User: The target is the TnpV protein, with this sequence: MKEGNKKGTINKYGMLRLDYLKAHKKALYTTLLMKDELNNHLVSVSKNAENLLNNLMESYKKSDEKLSEKSKETNQIEWAKIMNNYKITAEEIILNELIYTENV
The starting design is a 76-residue minibinder: SNIEDFQEALDEAEEVLRETQASDPFKDRFRGLMRFHRSIKRNYDRMSAAERRAKFVELADKTQQLIKDAEAAAAQ

Folding the sequences together gives this model.
Amino acid sequence: MKEGNKKGTINKYGMLRLDYLKAHKKALYTTLLMKDELNNHLVSVSKNAENLLNNLMESYKKSDEKLSEKSKETNQIEWAKIMNNYKITAEEIILNELIYTENV
Amino acid sequence: SNIEDFQEALDEAEEVLRETQASDPFKDRFRGLMRFHRSIKRNYDRMSAAERRAKFVELADKTQQLIKDAEAAAAQ
Repeated sequence: MKEGNKKGTINKYGMLRLDYLKAHKKALYTTLLMKDELNNHLVSVSKNAENLLNNLMESYKKSDEKLSEKSKETNQIEWAKIMNNYKITAEEIILNELIYTENV
Repeated sequence: SNIEDFQEALDEAEEVLRETQASDPFKDRFRGLMRFHRSIKRNYDRMSAAERRAKFVELADKTQQLIKDAEAAAAQ
């Protein structure tokens, strides 16, 4: 493998992308593999997915008073439940836009 | 390995042609890719590693392009 294949990590979203390519987009998978671009693609998907998650979660925190700092201090358990529900929503967006897509 | 991986890619392309009800020119391209893959298999042991890689890259690019073209035609 080239030294450039180590310029980032592959997180859970990158591993899901790999699984999807191997199972459902074999021609694309093979193209990326033969061109020595697979690792870089998975690293890029990993970074893009984490960035999207962070941006969505920050947007939800700004737009929902139930996620305010004051709400967190007043009722931490409910705050955590609402945050988890938003994370599930954000992950569905990530899956549809970055993971389960035929686009590179 | 690469031979087996490419059979699966060609199987995908064949399935896409069926699902998109691809016209005869698409089927002709697919048959050409099948012949190309068989030629690589026949000549595998005589090729250097660099030649093998170049041939598989060409085959992979053409197979992916056939899939894209067939899907685009069906979407029109």
Where do they meet?

Model: Binder helices 1 and 3 lie across a mostly helical stretch of the target, around K25 to K35. Binder F6, A9, F56, V57 and A60 cover a patch that includes target A27, T30, T31 and M34. Around it, binder E8 and D61 form salt bridges with target K26 and K35, while binder E12, R53 and Q64 hydrogen-bond to the target backbone. All structures and outcomes here are computed predictions, untested by experiment.

User: Would a mutant with E to G at position 12 and I to G at position 67 outcompete the start?

Model: No, it is predicted to lose heavily, with no reliable bound pose. E12 hydrogen-bonds to the backbone of target K26 and A27, and I67 grazes A27. Glycine removes both side chains and may loosen the helices. The start remains the reference, the best design so far, on which each mutant is built.

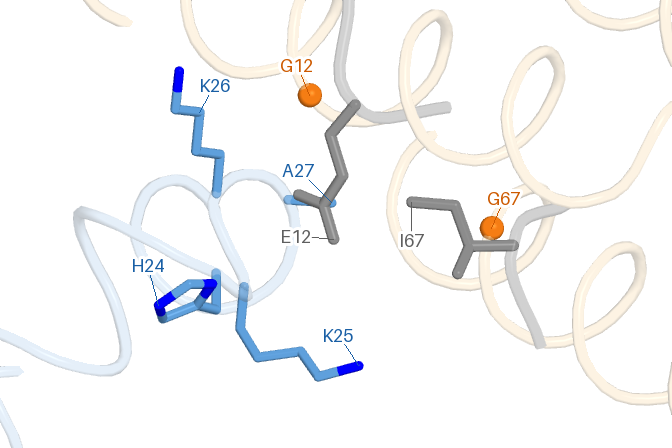
E to G at position 12 and I to G at position 67 near target K25, K26 and A27, with old side chains gray, new ones orange and target residues blue. Here and below, any dashes link polar atoms that lie close in one sampled model; a bond that most other predictions lack is treated as absent in the text.

User: Does E to G at position 8 with D to Q at position 61 improve binding?

Model: No, predicted binding is neither better nor worse. The salt bridges to target K26 and K35 fade to glancing contacts, suggesting that neither is essential.

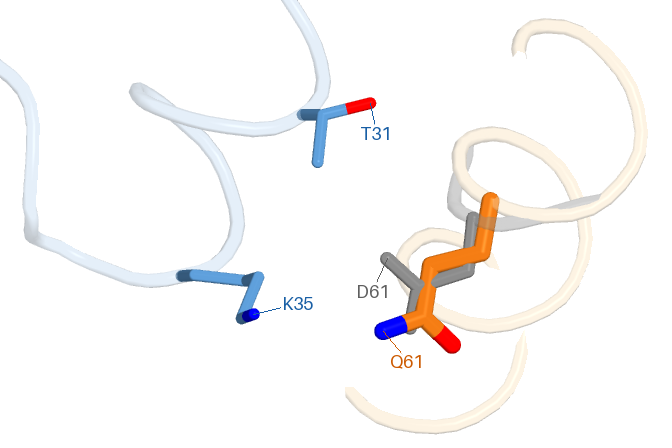
D to Q at position 61, beside target T31 and K35.

User: What is expected from V to W at position 57 with Q to R at position 64?

Model: Binding is likely to be severely impaired, and no convincing complex emerges. V57 rests against target M34 and K35, and Q64 hydrogen-bonds to the backbone of target L28. Either larger replacement could be crowding the interface.

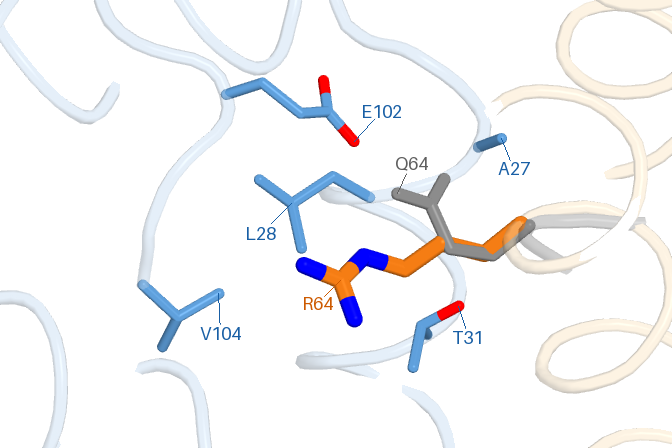
Q to R at position 64, with target A27, L28, T31 and E102.

User: What verdict would you give E to Q at position 8 with A to D at position 60?

Model: Very unfavourable; predicted binding falls sharply and the pose becomes uncertain. E8's salt bridge already looks dispensable, so suspicion falls on position 60. Alanine there sits snugly against target T30 and T31, where aspartate would probably bury a charge.

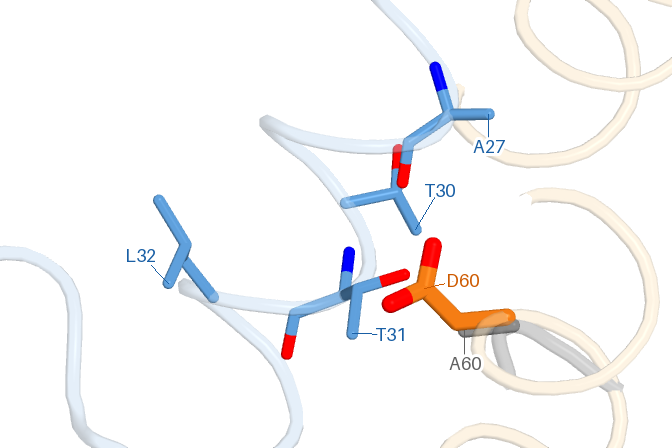
A to D at position 60, laid onto the reference pose near target T30 and T31.

User: Is R to K at position 53 with Q to L at position 64 an upgrade or a downgrade?

Model: A predicted upgrade, and this mutant becomes the reference. Position 53 trades a hydrogen bond to the backbone of target M34 for a salt bridge with target D36. Position 64 gives up its hydrogen bond but lays a nonpolar side chain against target A27 and L28. Either exchange could supply the gain.

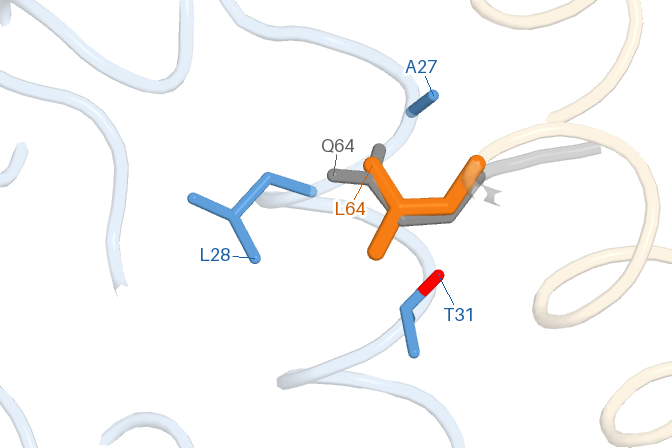
Q to L at position 64, beside target A27, L28 and T31.

User: Would T to K at position 63 outcompete that reference?

Model: No, it is expected to lose. Threonine only brushes target A27, whereas lysine hydrogen-bonds to its backbone and to target T30. However, binder A9 loses its packing against A27, and binder L64 against target L28, which may outweigh the new bonds.

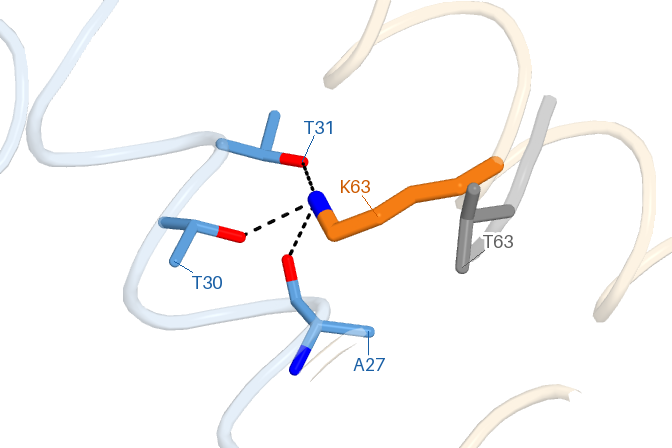
T to K at position 63, near target A27, T30 and T31.

User: Does A to Y at position 9 represent an improvement?

Model: No, a large predicted regression, with no dependable pose. A9 nestles against target K26 and A27, apparently leaving too little room for an aromatic ring.

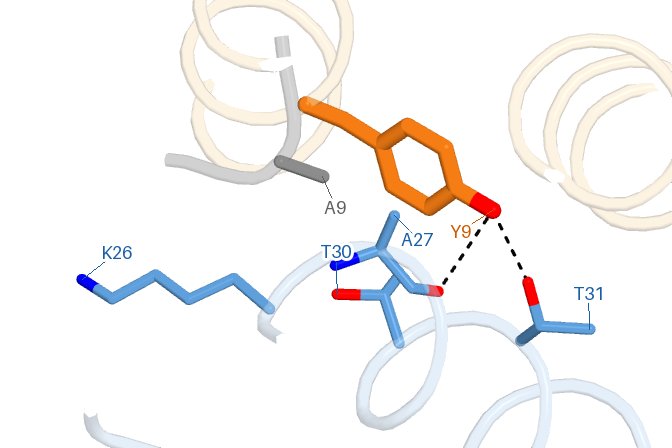
A to Y at position 9, with target K26, A27 and T30.

User: What is the expected outcome of F to L at position 6 with L to P at position 64?

Model: Likely comparable to the reference. L6 keeps the contact with target T30 and adds M34, while P64 keeps target A27 but loses L28. Binder A60 gains packing and A9 loses some, so the changes may cancel, despite proline's tendency to disturb helices.

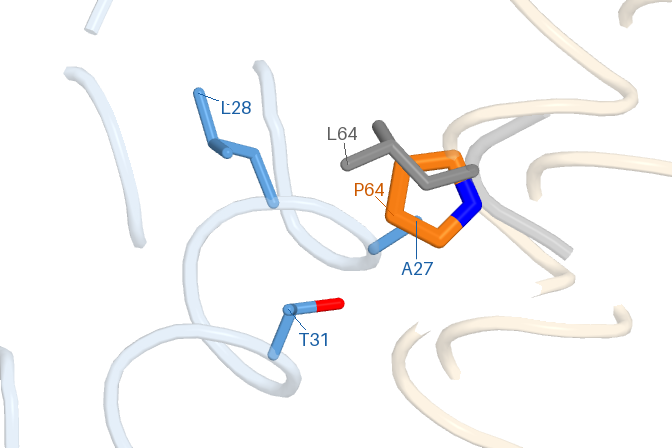
L to P at position 64, beside target A27, L28 and T31.

User: What is your verdict on E to W at position 8?

Model: Neutral; modelled binding is flat. Tryptophan still leans on target K26 without the salt bridge, again suggesting that this charge pair matters little.

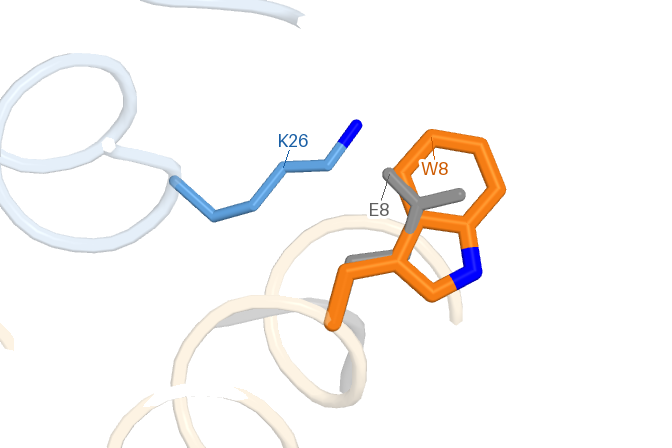
E to W at position 8, next to target K26.

User: Is D to E at position 61 an upgrade or a downgrade?

Model: An upgrade in the predictions, and it is carried forward. Glutamate keeps the salt bridge to target K35 and also lies against that lysine, probably thanks to its extra methylene. Binder A60 gains packing against target T30 too.

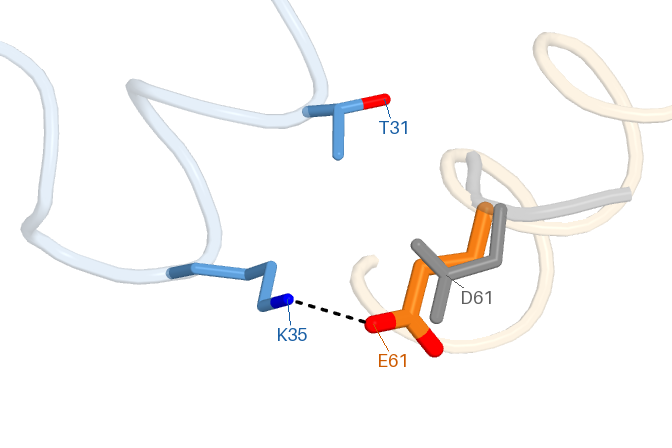
D to E at position 61, with target T31 and K35.

User: Would E to D at position 61 with I to T at position 67 outcompete the reference?

Model: No, it is predicted to lose by a wide margin. D61 retains only the salt bridge to target K35, and T67 loses isoleucine's light touch on target A27. The drop seems too large for the reversal at 61 alone, so threonine probably contributes.

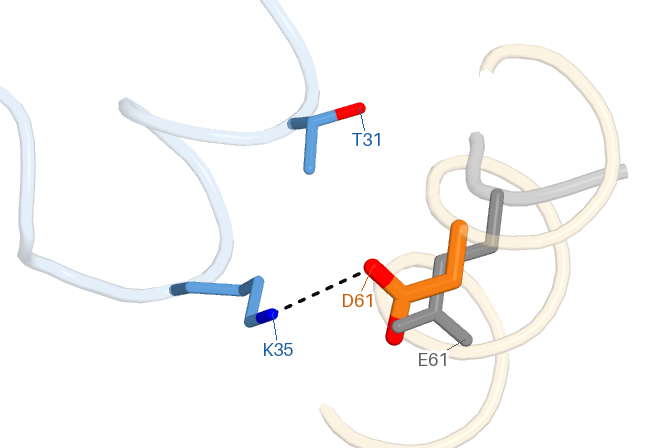
E to D at position 61, with target T31 and K35.

User: Does I to F at position 67 improve binding?

Model: No, the computed result is a severe regression, without a trustworthy pose. I67's faint contact with target A27 does not explain such sensitivity. Its shape may support the binder's own fold.

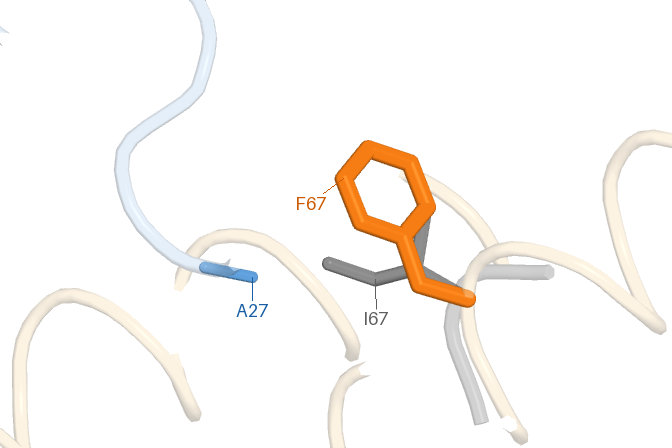
I to F at position 67, near target A27.

User: What should we expect from D to V at position 5 with F to A at position 6?

Model: Likely improved binding, making this the new reference. D5 only skims target Y29, T30 and L33, whereas V5 settles against all three and M34, with a backbone hydrogen bond to T30. A6 largely withdraws from T30 as binder A9 gains contact there. Valine plausibly suits this largely nonpolar patch, though the smaller neighbour may also help.

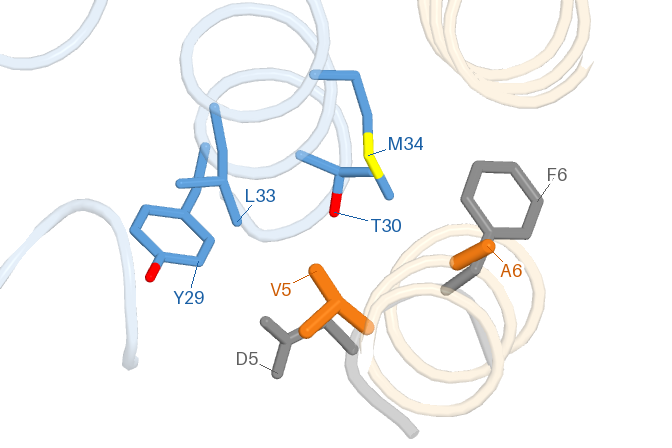
D to V at position 5 and F to A at position 6, with target Y29, T30, L33 and M34.

User: How would you judge E to T at position 12 with A to S at position 60?

Model: Unfavourable; predicted binding goes down. S60 keeps alanine's contacts, but T12 loses the hydrogen bonds to the backbone of target K26 and A27. That points toward position 12, although neither mutation is isolated.

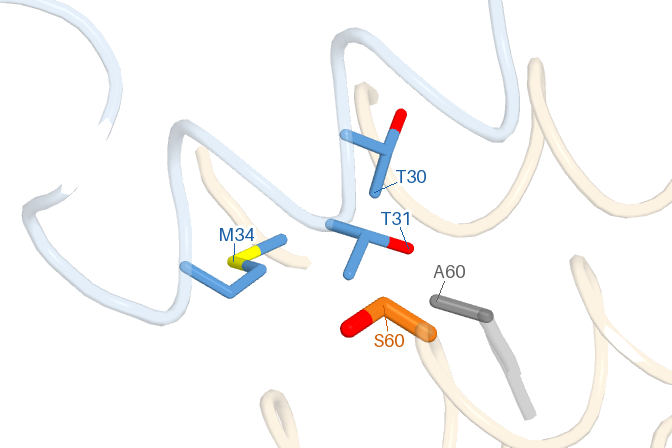
A to S at position 60, beside target T30, T31 and M34.

User: Is A to Q at position 60 with E to K at position 71 an upgrade or a downgrade?

Model: A steep predicted downgrade. K71 turns a like-charge pairing with target E102 into a salt bridge, but approaches the positive target K25. Q60 hydrogen-bonds to target T30 and T31, yet binder V5 and A9 lose contacts, suggesting that its bulk displaces helix 1.

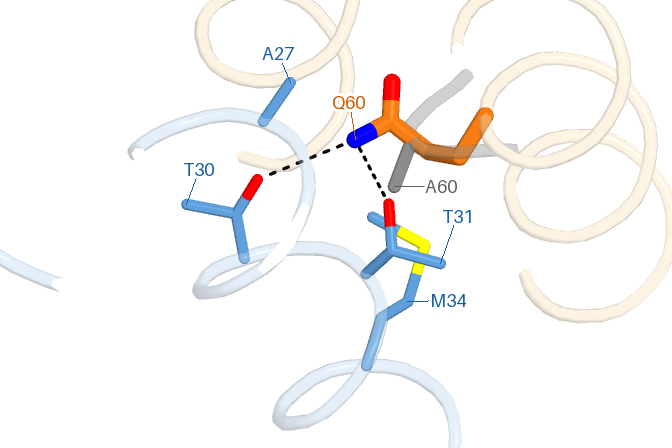
A to Q at position 60, among target A27, T30, T31 and M34.

User: Would N to F at position 2 with E to R at position 12 outcompete the reference?

Model: No, it is expected to lose. F2 adds target L33 to the existing M34 contact, but R12 loses the bonds to the target backbone at K26 and A27. Arginine's side chain cannot accept hydrogen bonds as glutamate's does, which may explain the loss.

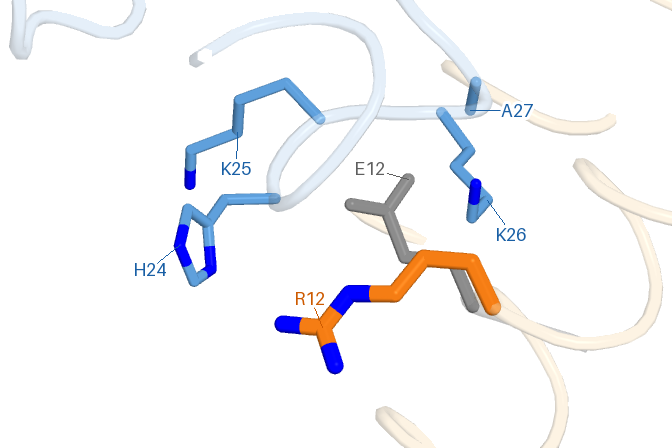
E to R at position 12, near target H24, K25, K26 and A27.

User: Is A to M at position 60 an improvement?

Model: No, a large regression in modelled binding. Methionine keeps alanine's contacts and reaches target M34, but binder V5 loses target Y29 and its hydrogen bond to T30, and binder A9 loses T30. Glutamine's mutant shows the same losses, so size is the probable cause.

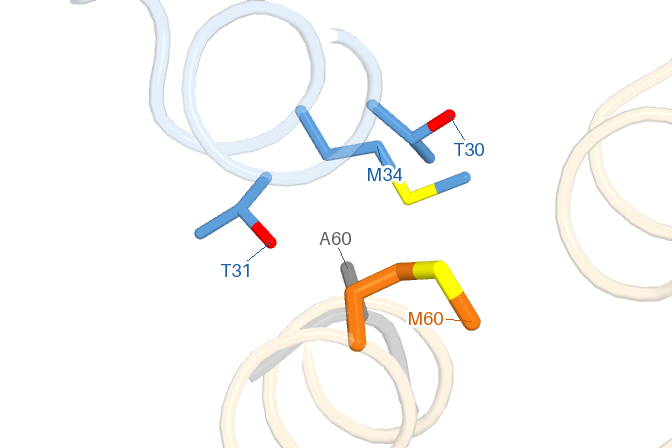
A to M at position 60, beside target T30, T31 and M34.

User: What is expected from S to D at position 39 with D to S at position 45?

Model: Binding is likely comparable to the reference. Both positions lie on binder helix 2, with no lasting target contact before or after.

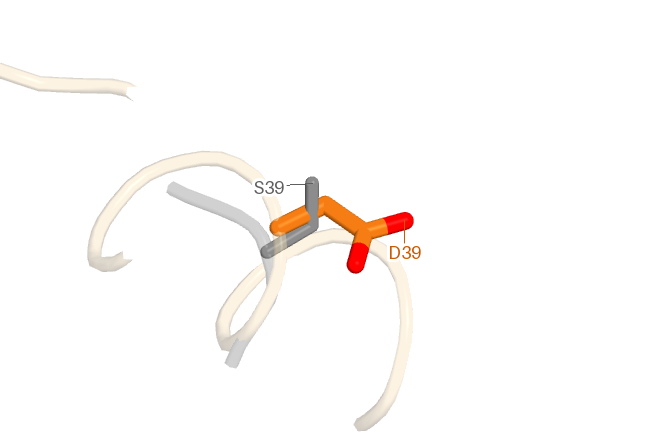
S to D at position 39, with no target residue close enough to draw.

User: What verdict goes to E to G at position 8 with K to R at position 62?

Model: Neutral; predicted binding holds level. Position 8 only grazes target K26 either way, and neither residue at 62 engages the target steadily. Binder E12 loses its packing against K26 at no evident cost.

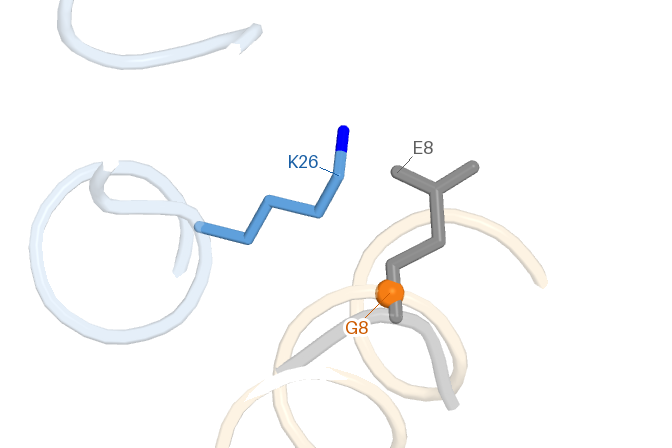
E to G at position 8, next to target K26.

User: Which design comes out best overall?

Model: The one with D to V at position 5, F to A at position 6, R to K at position 53, D to E at position 61 and Q to L at position 64. It is predicted to bind far better than the start, with a confidently modelled interface. Its sequence is: SNIEVAQEALDEAEEVLRETQASDPFKDRFRGLMRFHRSIKRNYDRMSAAERKAKFVELAEKTLQLIKDAEAAAAQ

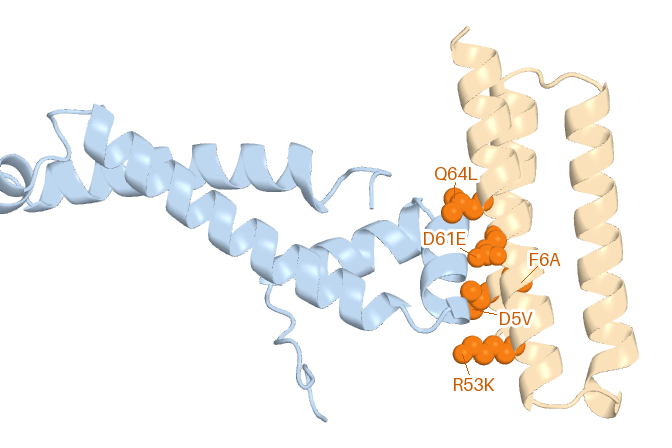
The whole final complex, with the target pale blue, the binder pale orange and side chains that differ from the start as orange spheres.

User: What does this target want from a binder?

Model: The predictions favour a close, nonpolar fit over target A27 to M34, with small alanines at binder positions 9 and 60 surrounded by V5, F56, V57 and L64. At the edges, they favour binder E12 bonding to the backbone of target K26 and A27, E61 reaching target K35, and K53 pairing with target D36. The support for V5 is shared with A6, and that for L64 with K53.

They also favour keeping isoleucine at 67, and avoiding bulk at 9 or 60, charge at 60, lysine at 63 and replacement of E12. Position 8 looks tolerant, as do 39, 45 and 62 on thinner evidence. Extra contacts appear to be a poor trade when they loosen the central fit.